# A minibinder along a strand of a DcaP family transporter

A tyrosine projects from a loop of the target, right beside a β-strand whose backbone is available for pairing. The target is a DcaP family trimeric outer membrane transporter from Gammaproteobacteria, and the binder is a 67-residue minibinder. All structures here are models, and computation rather than experiment decides whether a mutation helps, hurts or leaves binding unchanged.

Target sequence: FTGAMGTGTQRNIQVRYQHIVDGKQKILVALEGGDVENKNVEGGSRFPALTMRYEFKNPNLLVQLHGMLHENRAISNANEEQTKLAWGAGLGTKFNLSGNDAIVFNYYHIAGDNRYMLYSKYNDAFYFDQNRMYLSEFDSVELGYMRKWNENLRSSLSVGSLVYK

Starting binder: ERIFYIFFVIELPPGKSLFLFIIIRKDDDDDISIYLSLYYKDDDDGFFFFLYIKYYKNHLKIIFKKN

Computed backbone of the complex, before any changes:
Amino acid sequence: FTGAMGTGTQRNIQVRYQHIVDGKQKILVALEGGDVENKNVEGGSRFPALTMRYEFKNPNLLVQLHGMLHENRAISNANEEQTKLAWGAGLGTKFNLSGNDAIVFNYYHIAGDNRYMLYSKYNDAFYFDQNRMYLSEFDSVELGYMRKWNENLRSSLSVGSLVYK
Amino acid sequence: ERIFYIFFVIELPPGKSLFLFIIIRKDDDDDISIYLSLYYKDDDDGFFFFLYIKYYKNHLKIIFKKN
Repeated sequence: FTGAMGTGTQRNIQVRYQHIVDGKQKILVALEGGDVENKNVEGGSRFPALTMRYEFKNPNLLVQLHGMLHENRAISNANEEQTKLAWGAGLGTKFNLSGNDAIVFNYYHIAGDNRYMLYSKYNDAFYFDQNRMYLSEFDSVELGYMRKWNENLRSSLSVGSLVYK
Repeated sequence: ERIFYIFFVIELPPGKSLFLFIIIRKDDDDDISIYLSLYYKDDDDGFFFFLYIKYYKNHLKIIFKKN
């Protein structure tokens, strides 16, 4: 579950199934660890996370559509157990402008999960306010440029923003 | 809260890399945090520099760390 530029990270894939549709398209569905990385509230889950990716690829264009669902389960401040469904969706694209450079655009909307975007780990995935669970929810946009100058020099520049609701 | 970031990488294969990483975080209380990291790798050696700046109600906090 990462954008075409690769600034998102995920390392907890347990089982993955790949279906190749044709020479340009594939679908991936995976079961992953579902527990988020909170600092202030201990969370859990009864079920693994479900993630999916649709991919279209030709020599000049890569398009990825991403989806994620998992359970956030925790005990509230009033010692009552609450459960909310975390979810995410995203679009990743890479446009090869030539054999040596590319532009990357990524957009993600994620609610209730702080593991997929590197910079989202500074905040908890959910929190309690007056004994109610609220999911931390953000939009993320990224624009990048990659260039191979020669066999011995490559560079990339990315800029992006996360905006929490 | 809003987070803006810039990530810049230069690679000189084999074995040399430069990473520059800037994060600007503005939270709901108008606190502003700036993280700057510079990492240069040359085979088994590396240079690391980290700068954290926080501004809150006219107070400034600065933390350095280097290799």

That tyrosine is the target's Tyr119. The binder's first strand runs antiparallel to the target strand from Arg154 to Tyr164, joined to it by backbone hydrogen bonds. Its second strand reaches the target's Leu118, Tyr119, Tyr122 and Asn123. Each round mutates the best design so far, called the template, and is compared with it. Mutated positions always belong to the binder.

## Along the paired strand

Round 1 puts tryptophan in place of Phe7, methionine in place of Glu11 and alanine in place of Leu12, and is predicted to impair binding. In the template, Phe7 pairs with the backbone of the target's Ser158, Glu11 forms a salt bridge with its Arg154, and Leu12 rests against its Leu153. The mutant has no reliably modelled position on the target. Added bulk, lost charge and reduced packing are all possible causes, and the round cannot separate them.

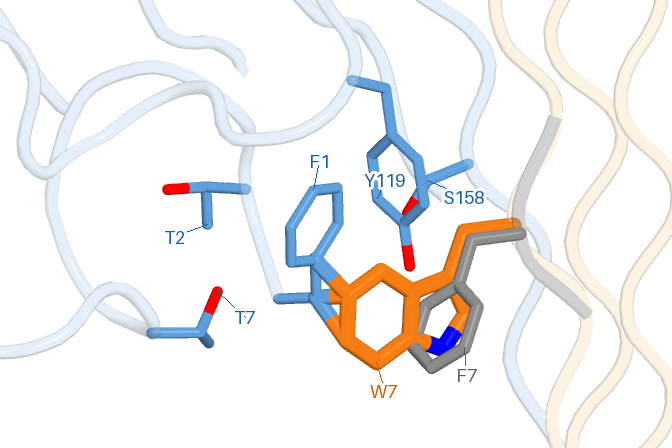
Tryptophan in place of Phe7 near the target's Tyr119 and Ser158, with the old side chain gray, the new one orange and target residues blue. Throughout, dashed lines are the polar contacts of just the one model drawn; only those that persist from model to model count as bonds in the text.

Round 2 brings valine in place of Glu1, leucine in place of Ile3 and glycine in place of Phe4, a set predicted to destabilize the complex. The original residues respectively hydrogen-bond to the target's Asn123, lie against Tyr119 and cover Ser161. Again the binder cannot be placed with confidence. Glycine is a poor strand former and may loosen this end of the pairing, though it is not tested alone.

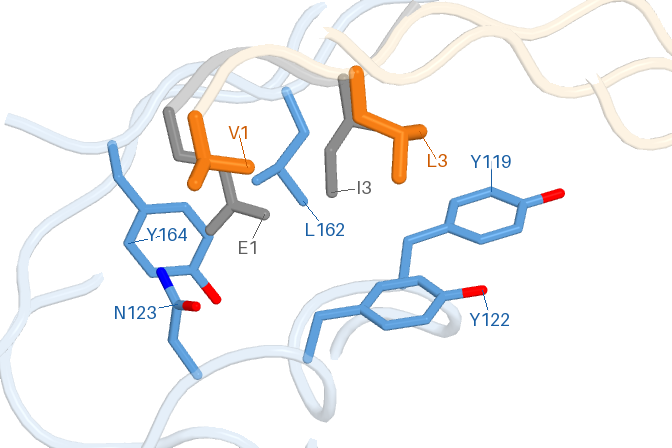
Leucine in place of Ile3 and valine in place of Glu1, with the target's Tyr119, Tyr122, Asn123, Leu162 and Tyr164.

In round 3, arginine in place of Glu11 is predicted to be deleterious. It exchanges the salt-bridge partner of the target's Arg154 for a like charge, and no dependable model of the complex results. The starting design may rely on that charge pair to secure this end of the strand. It remains the template.

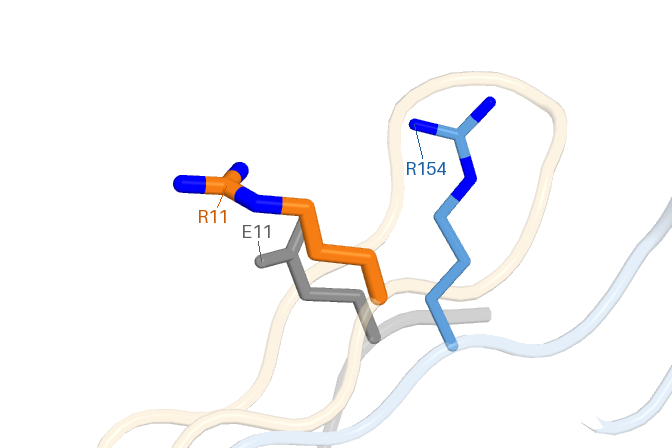
Arginine in place of Glu11, beside the target's Arg154.

## The N terminus and the face toward Tyr119

Round 4 tries aspartate in place of Glu1, which is predicted to be neutral. The shorter acid keeps the hydrogen bond to the target's Asn123, along with the backbone pairing and packing at Tyr164. The binder's Ile3 picks up a contact with Tyr122, to no evident advantage, and the mutation is not kept.

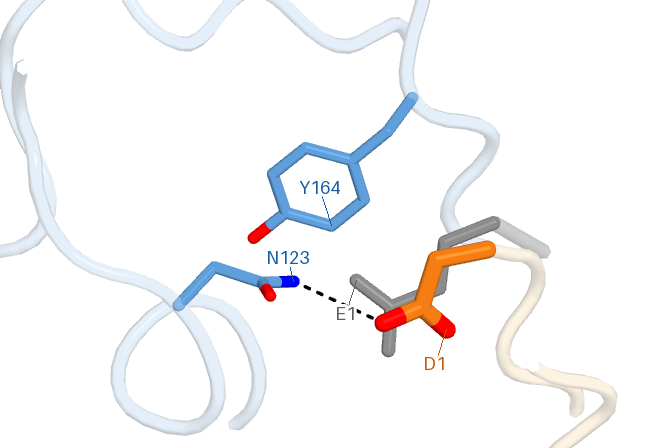
Aspartate in place of Glu1, with the target's Asn123 and Tyr164.

Valine in place of Glu1, alone in round 5, is also predicted to leave binding about the same. Valine cannot make the side-chain hydrogen bond to the target's Asn123, and the binder's Ile23 slips off Tyr122, but both interactions with Tyr164 survive. The Asn123 bond therefore looks dispensable, and valine by itself does not explain round 2. The template stays.

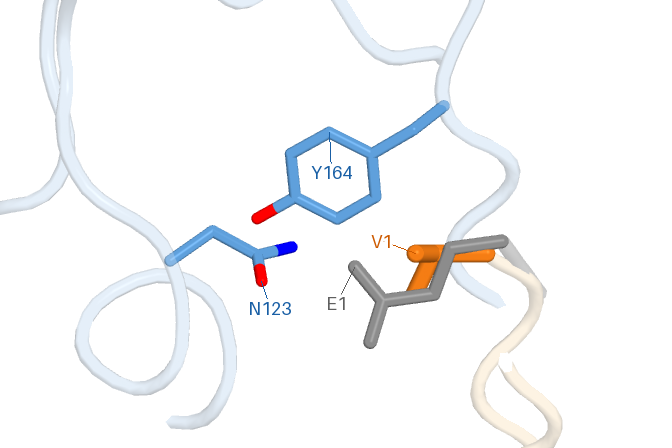
Valine in place of Glu1, with the target's Asn123 and Tyr164.

Round 6 combines arginine in place of Glu1, lysine in place of Arg2, lysine in place of Tyr5 and isoleucine in place of Phe21, and is predicted to be strongly deleterious. In the template, the first two positions touch the target's Tyr164 and Val163. Tyr5 lies among Tyr119, Val159, Gly160 and Leu162 and hydrogen-bonds to Glu142, while Phe21 covers Leu118 and Tyr119. The mutant's placement is too uncertain to read contacts from. Removing two rings from around Tyr119 is a plausible cause, but none of the four mutations is isolated here.

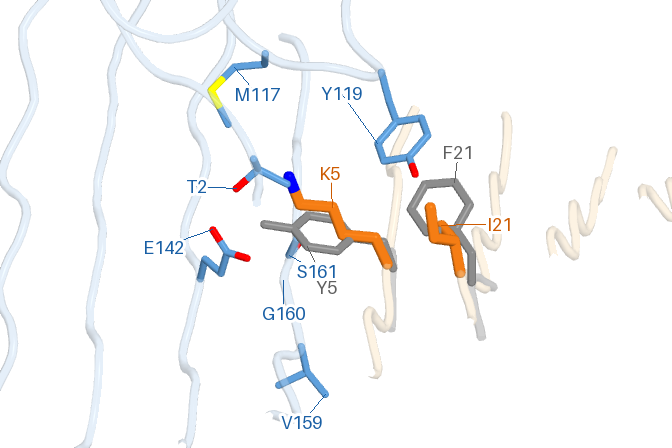
Lysine in place of Tyr5 and isoleucine in place of Phe21, near the target's Tyr119, Glu142, Val159 and Gly160.

Round 7 puts histidine in place of Phe7 and is predicted to improve binding. Phenylalanine offers only its backbone pairing with the target's Ser158. Histidine keeps that, settles against Leu118 and Tyr119, and hydrogen-bonds to Tyr119. A compact ring with polar nitrogens appears to suit this spot, since it can both pack and engage a tyrosine hydroxyl. The gain comes even though the binder's Phe8, Phe21 and Ile23 lose contact with Ser156, Tyr119 and Tyr122, respectively. His7 enters the template.

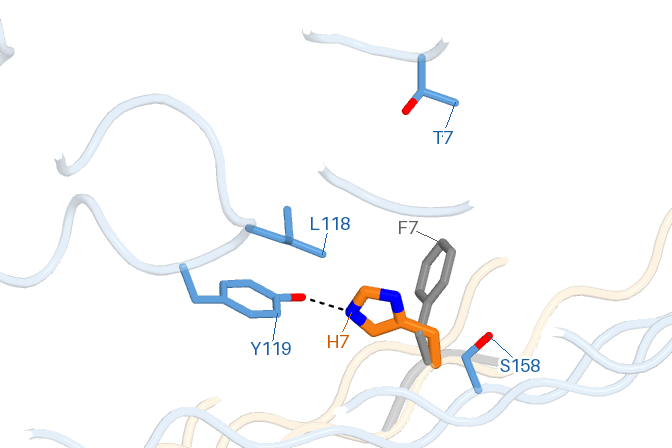
Histidine in place of Phe7, with the target's Leu118, Tyr119 and Ser158.

## Both faces of the strand and the loop after it

Round 8 introduces aspartate in place of Glu1, threonine in place of Phe4 and alanine in place of Leu12, which together are predicted to stabilize the complex. In the His7 template, Phe4 only grazes the target's Gly160 and Ser161. Threonine, a good strand former, hydrogen-bonds to Ser161 instead. Asp1 adds packing against Tyr164, Ala12 gives up most of the contact with Leu153, and the binder's Arg25 gains hydrogen bonds to Asn123 and the Tyr122 backbone. Matching a serine with a small hydroxyl side chain is an attractive explanation, but the credit belongs to the group. All three are carried forward.

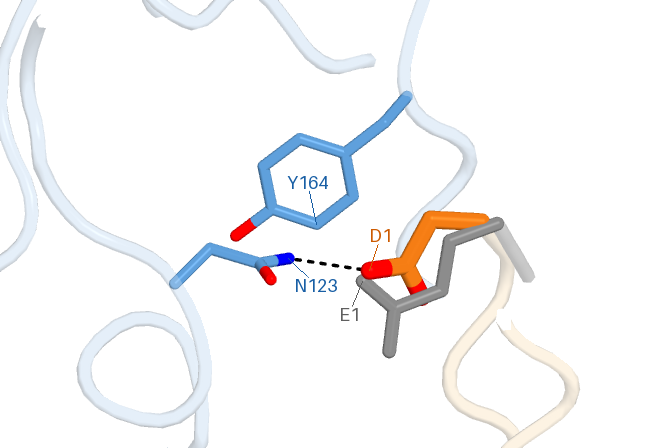
Aspartate in place of Glu1, shown with the target's Asn123 and Tyr164.

Round 9 has isoleucine in place of Val9, glycine in place of Pro13, valine in place of Ile23 and lysine in place of Ile63, and the predicted effect is neutral. Position 9 still pairs with the backbone of the target's Ser156, position 23 still meets Tyr119, and position 63 makes no lasting contact with the target in either form. Gly13 trades proline's packing on Asn152 for a backbone hydrogen bond to it. The interface is largely preserved, and the set is not adopted.

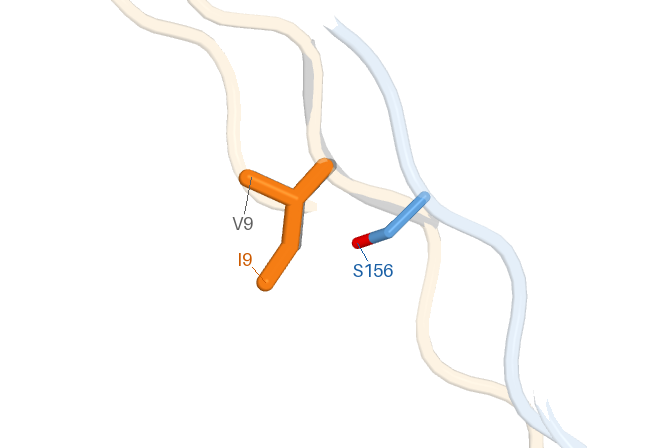
Isoleucine in place of Val9, opposite the target's Ser156.

Round 10 uses methionine in place of Arg2, arginine in place of Glu11, glycine in place of Pro13 and asparagine in place of Tyr35, and is predicted to be beneficial. Met2 lies against the target's Val163 as arginine does, but is a more natural partner for a nonpolar side chain. Gly13, which has the amide hydrogen that proline lacks, extends the backbone pairing to Asn152. Asn35, on the third strand, nearly loses the contact that tyrosine makes with Tyr122. Arg11 keeps its backbone bond and packing with Arg154, but now sets two positive charges close together.

The contacts do not fully explain the gain: Arg11 alone is predicted to be deleterious in round 3, and Gly13 belongs to the neutral set of round 9. Perhaps a strand better secured elsewhere no longer needs the salt bridge. All four mutations join the template.

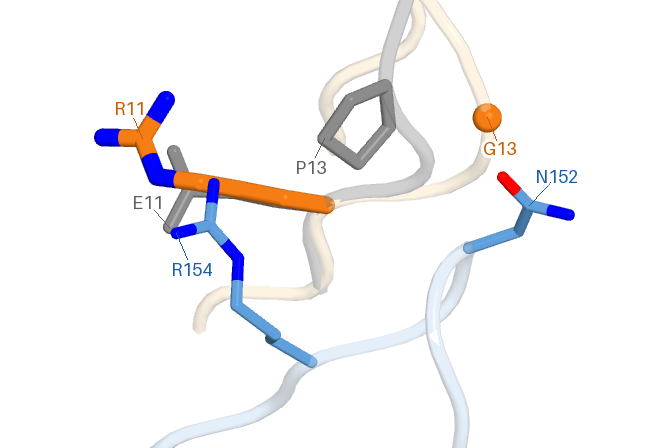
Arginine in place of Glu11 and glycine in place of Pro13, with the target's Asn152 and Arg154.

## From Glu142 and Leu157 to Asn123

In round 11, lysine in place of Tyr5 is predicted to impair binding severely. Lysine forms a salt bridge with the target's Glu142 and retains its contacts with Tyr119 and Gly160. However, the ring's packing against Glu142 and Leu162 disappears, as does the bond from the binder's Arg25 to the Tyr122 backbone. A flexible charged chain apparently cannot substitute for a broad ring with a hydroxyl at its tip, even when its charge is complementary. This mutation may also account for much of round 6. Tyr5 stays.

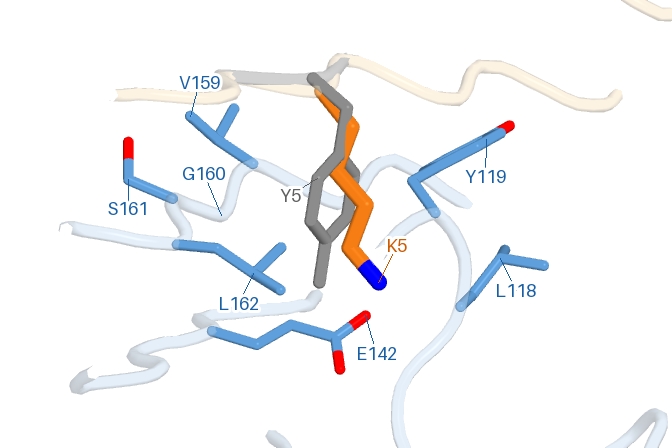
Lysine in place of Tyr5, among the target's Tyr119, Glu142, Gly160 and Leu162.

Round 12 restores glutamate in place of Asp1 and is predicted to make little difference. The hydrogen bonds to the target's Asn123 and Tyr164 persist. Packing on Tyr164 is lost, along with the contacts of the binder's Ile3 with Tyr119 and Ile23 with Tyr122. As in round 4, the two acids look interchangeable, and the template keeps Asp1.

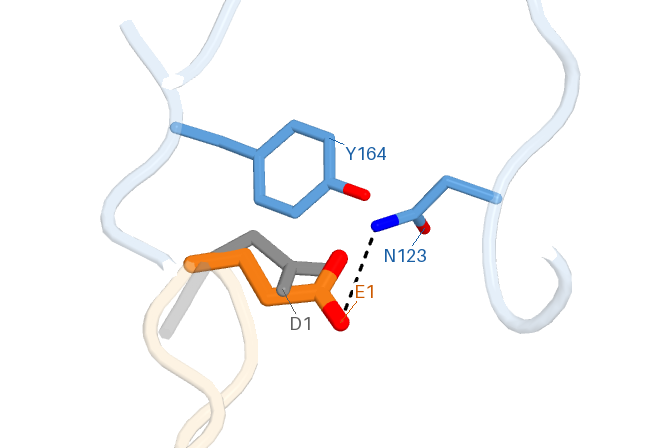
Glutamate in place of Asp1, with the target's Asn123 and Tyr164.

Round 13 places threonine in place of Ile3, asparagine in place of Tyr5 and methionine in place of Phe8, and is predicted to destabilize the complex greatly. Asn5 reaches neither Glu142 nor Leu162 on the target. Thr3 still touches Tyr119 but loses Tyr122 and the backbone bond to Ser161, while Met8 keeps the contact with Leu157. The binder's Thr4 also loses its bond to Ser161, and Ile23 and Arg25 loosen from Tyr122. Loss of the Tyr5 ring is a likely contributor, given round 11, though the other mutations may share the blame. None is retained.

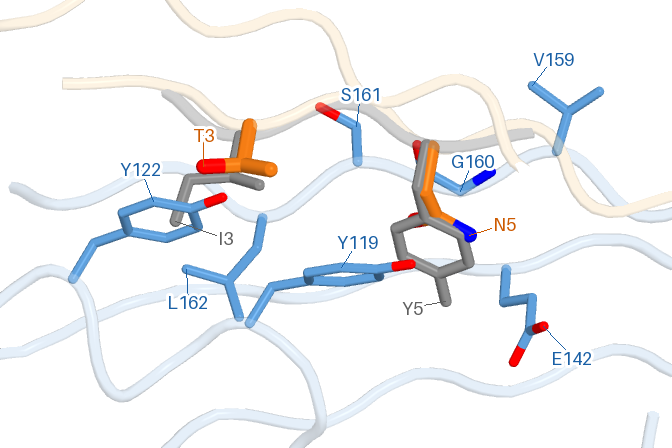
Asparagine in place of Tyr5 and threonine in place of Ile3, with the target's Tyr119, Tyr122, Glu142 and Leu162.

Proline in place of Phe8, in round 14, is predicted to be highly deleterious. Proline still touches the target's Leu157, and the only contact lost is between the binder's Ile3 and Tyr119, which also goes in the neutral round 12. The cause more probably lies in the backbone: proline has a constrained geometry and no amide hydrogen, both awkward in the middle of a sheet. Phe8 remains.

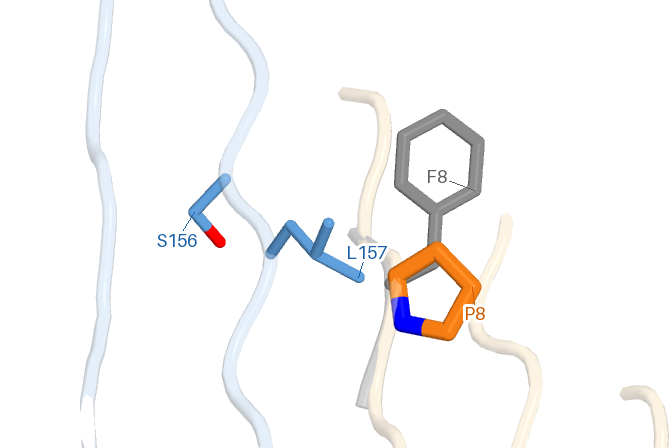
Proline in place of Phe8, beside the target's Ser156 and Leu157.

Round 15 tests arginine in place of Tyr5, leucine in place of Ile6 and isoleucine in place of Arg25, with a large predicted impairment of binding. Arg5 keeps the target's Tyr119 and Gly160 but engages neither Glu142 nor Leu162. Ile25 still leans on Tyr122 but cannot make arginine's hydrogen bonds to that residue's backbone and to Asn123. The binder's Ile3 loses its bond to Ser161, and Ile23 leaves Tyr122. New contacts, from Leu6 to Leu157 and from Asp1 to Tyr122, evidently do not compensate. The result fits the other replacements of Tyr5 without isolating that position, and the template is unchanged.

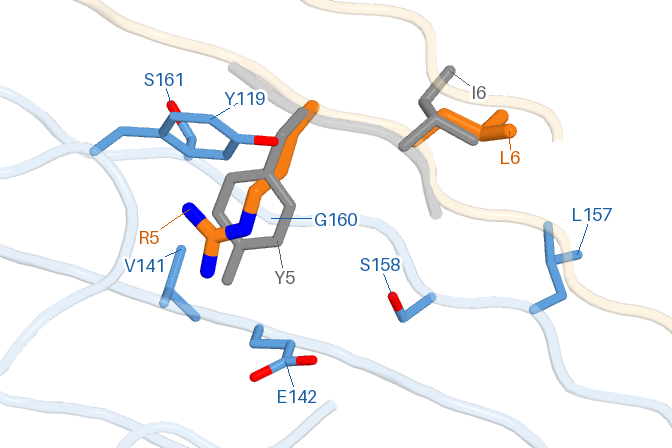
Arginine in place of Tyr5 and leucine in place of Ile6, with the target's Tyr119, Glu142, Leu157 and Gly160.

Round 16 brings lysine in place of Ile3, tryptophan in place of Arg11 and leucine in place of Ala12, and is predicted to destabilize the complex sharply. Lys3 keeps its contact with the target's Tyr119 and gains a hydrogen bond to Asn123, but leaves Tyr122. The binder's Ile23 also leaves Tyr122, and Arg25 loses both hydrogen bonds. Trp11 removes the like-charge pairing with Arg154 and adds contact with Ser155, while Leu12, like alanine, only brushes Asn152 and Leu153. One reading is that lysine disrupts the cluster around Tyr122 and displaces Arg25 from Asn123, but it is not tested alone. The set is dropped.

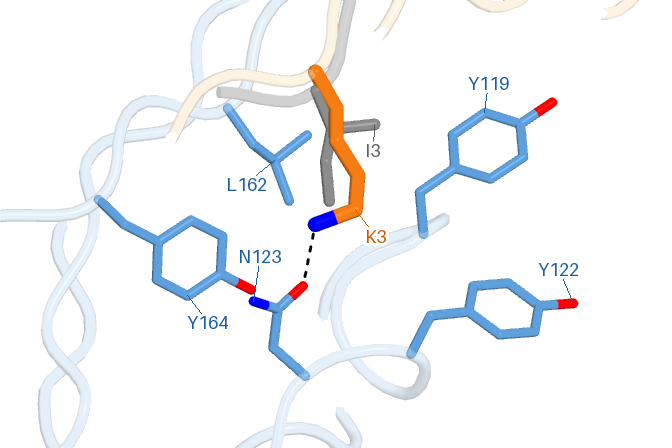
Lysine in place of Ile3, with the target's Tyr119, Tyr122, Asn123, Leu162 and Tyr164.

## The complex as a whole

The best design is the template from round 10. It carries Asp1, Met2, Thr4, His7, Arg11, Ala12, Gly13 and Asn35, has a confidently modelled interface, and is predicted to bind far better than the starting design.

Final binder: DMITYIHFVIRAGPGKSLFLFIIIRKDDDDDISINLSLYYKDDDDGFFFFLYIKYYKNHLKIIFKKN

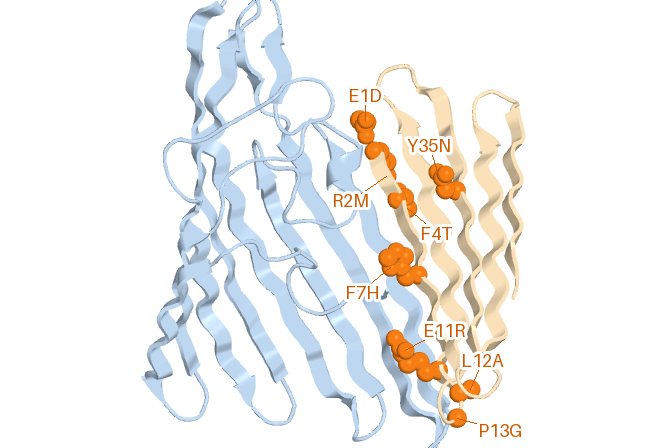
The whole final complex, with the target pale blue, the binder pale orange and the side chains that differ from the start as orange spheres.

## What the site asks of a binder

The predictions favor an unbroken strand paired with the target from Asn152 to Tyr164, with side chains gathered around Tyr119. Binder positions 5 and 7 have the clearest support from single mutations. Position 5 favors tyrosine, which spans the target's Tyr119, Gly160 and Leu162 and hydrogen-bonds to Glu142. Position 7 favors histidine, a small polar ring that packs and bonds with Tyr119.

With less direct evidence, the models favor isoleucine at positions 3 and 23 against the target's Tyr119 and Tyr122, and arginine at 25 for bonds to Asn123 and the Tyr122 backbone. On the strand's other face, they place threonine at 4 opposite Ser161, and nonpolar residues at 2, 6 and 8 against Val163, Val159 and Leu157. Position 1 tolerates either acid or valine. The preferred charge at position 11 seems to depend on the rest of the design.

The predictions argue against proline within the paired strand and against trading the Tyr5 ring for a charged or small polar side chain. They also advise caution with glycine at position 4 and with polar or charged residues at position 3, although these appear only in combinations. A new salt bridge or hydrogen bond is not expected to repay the loss of packing around the target's tyrosines.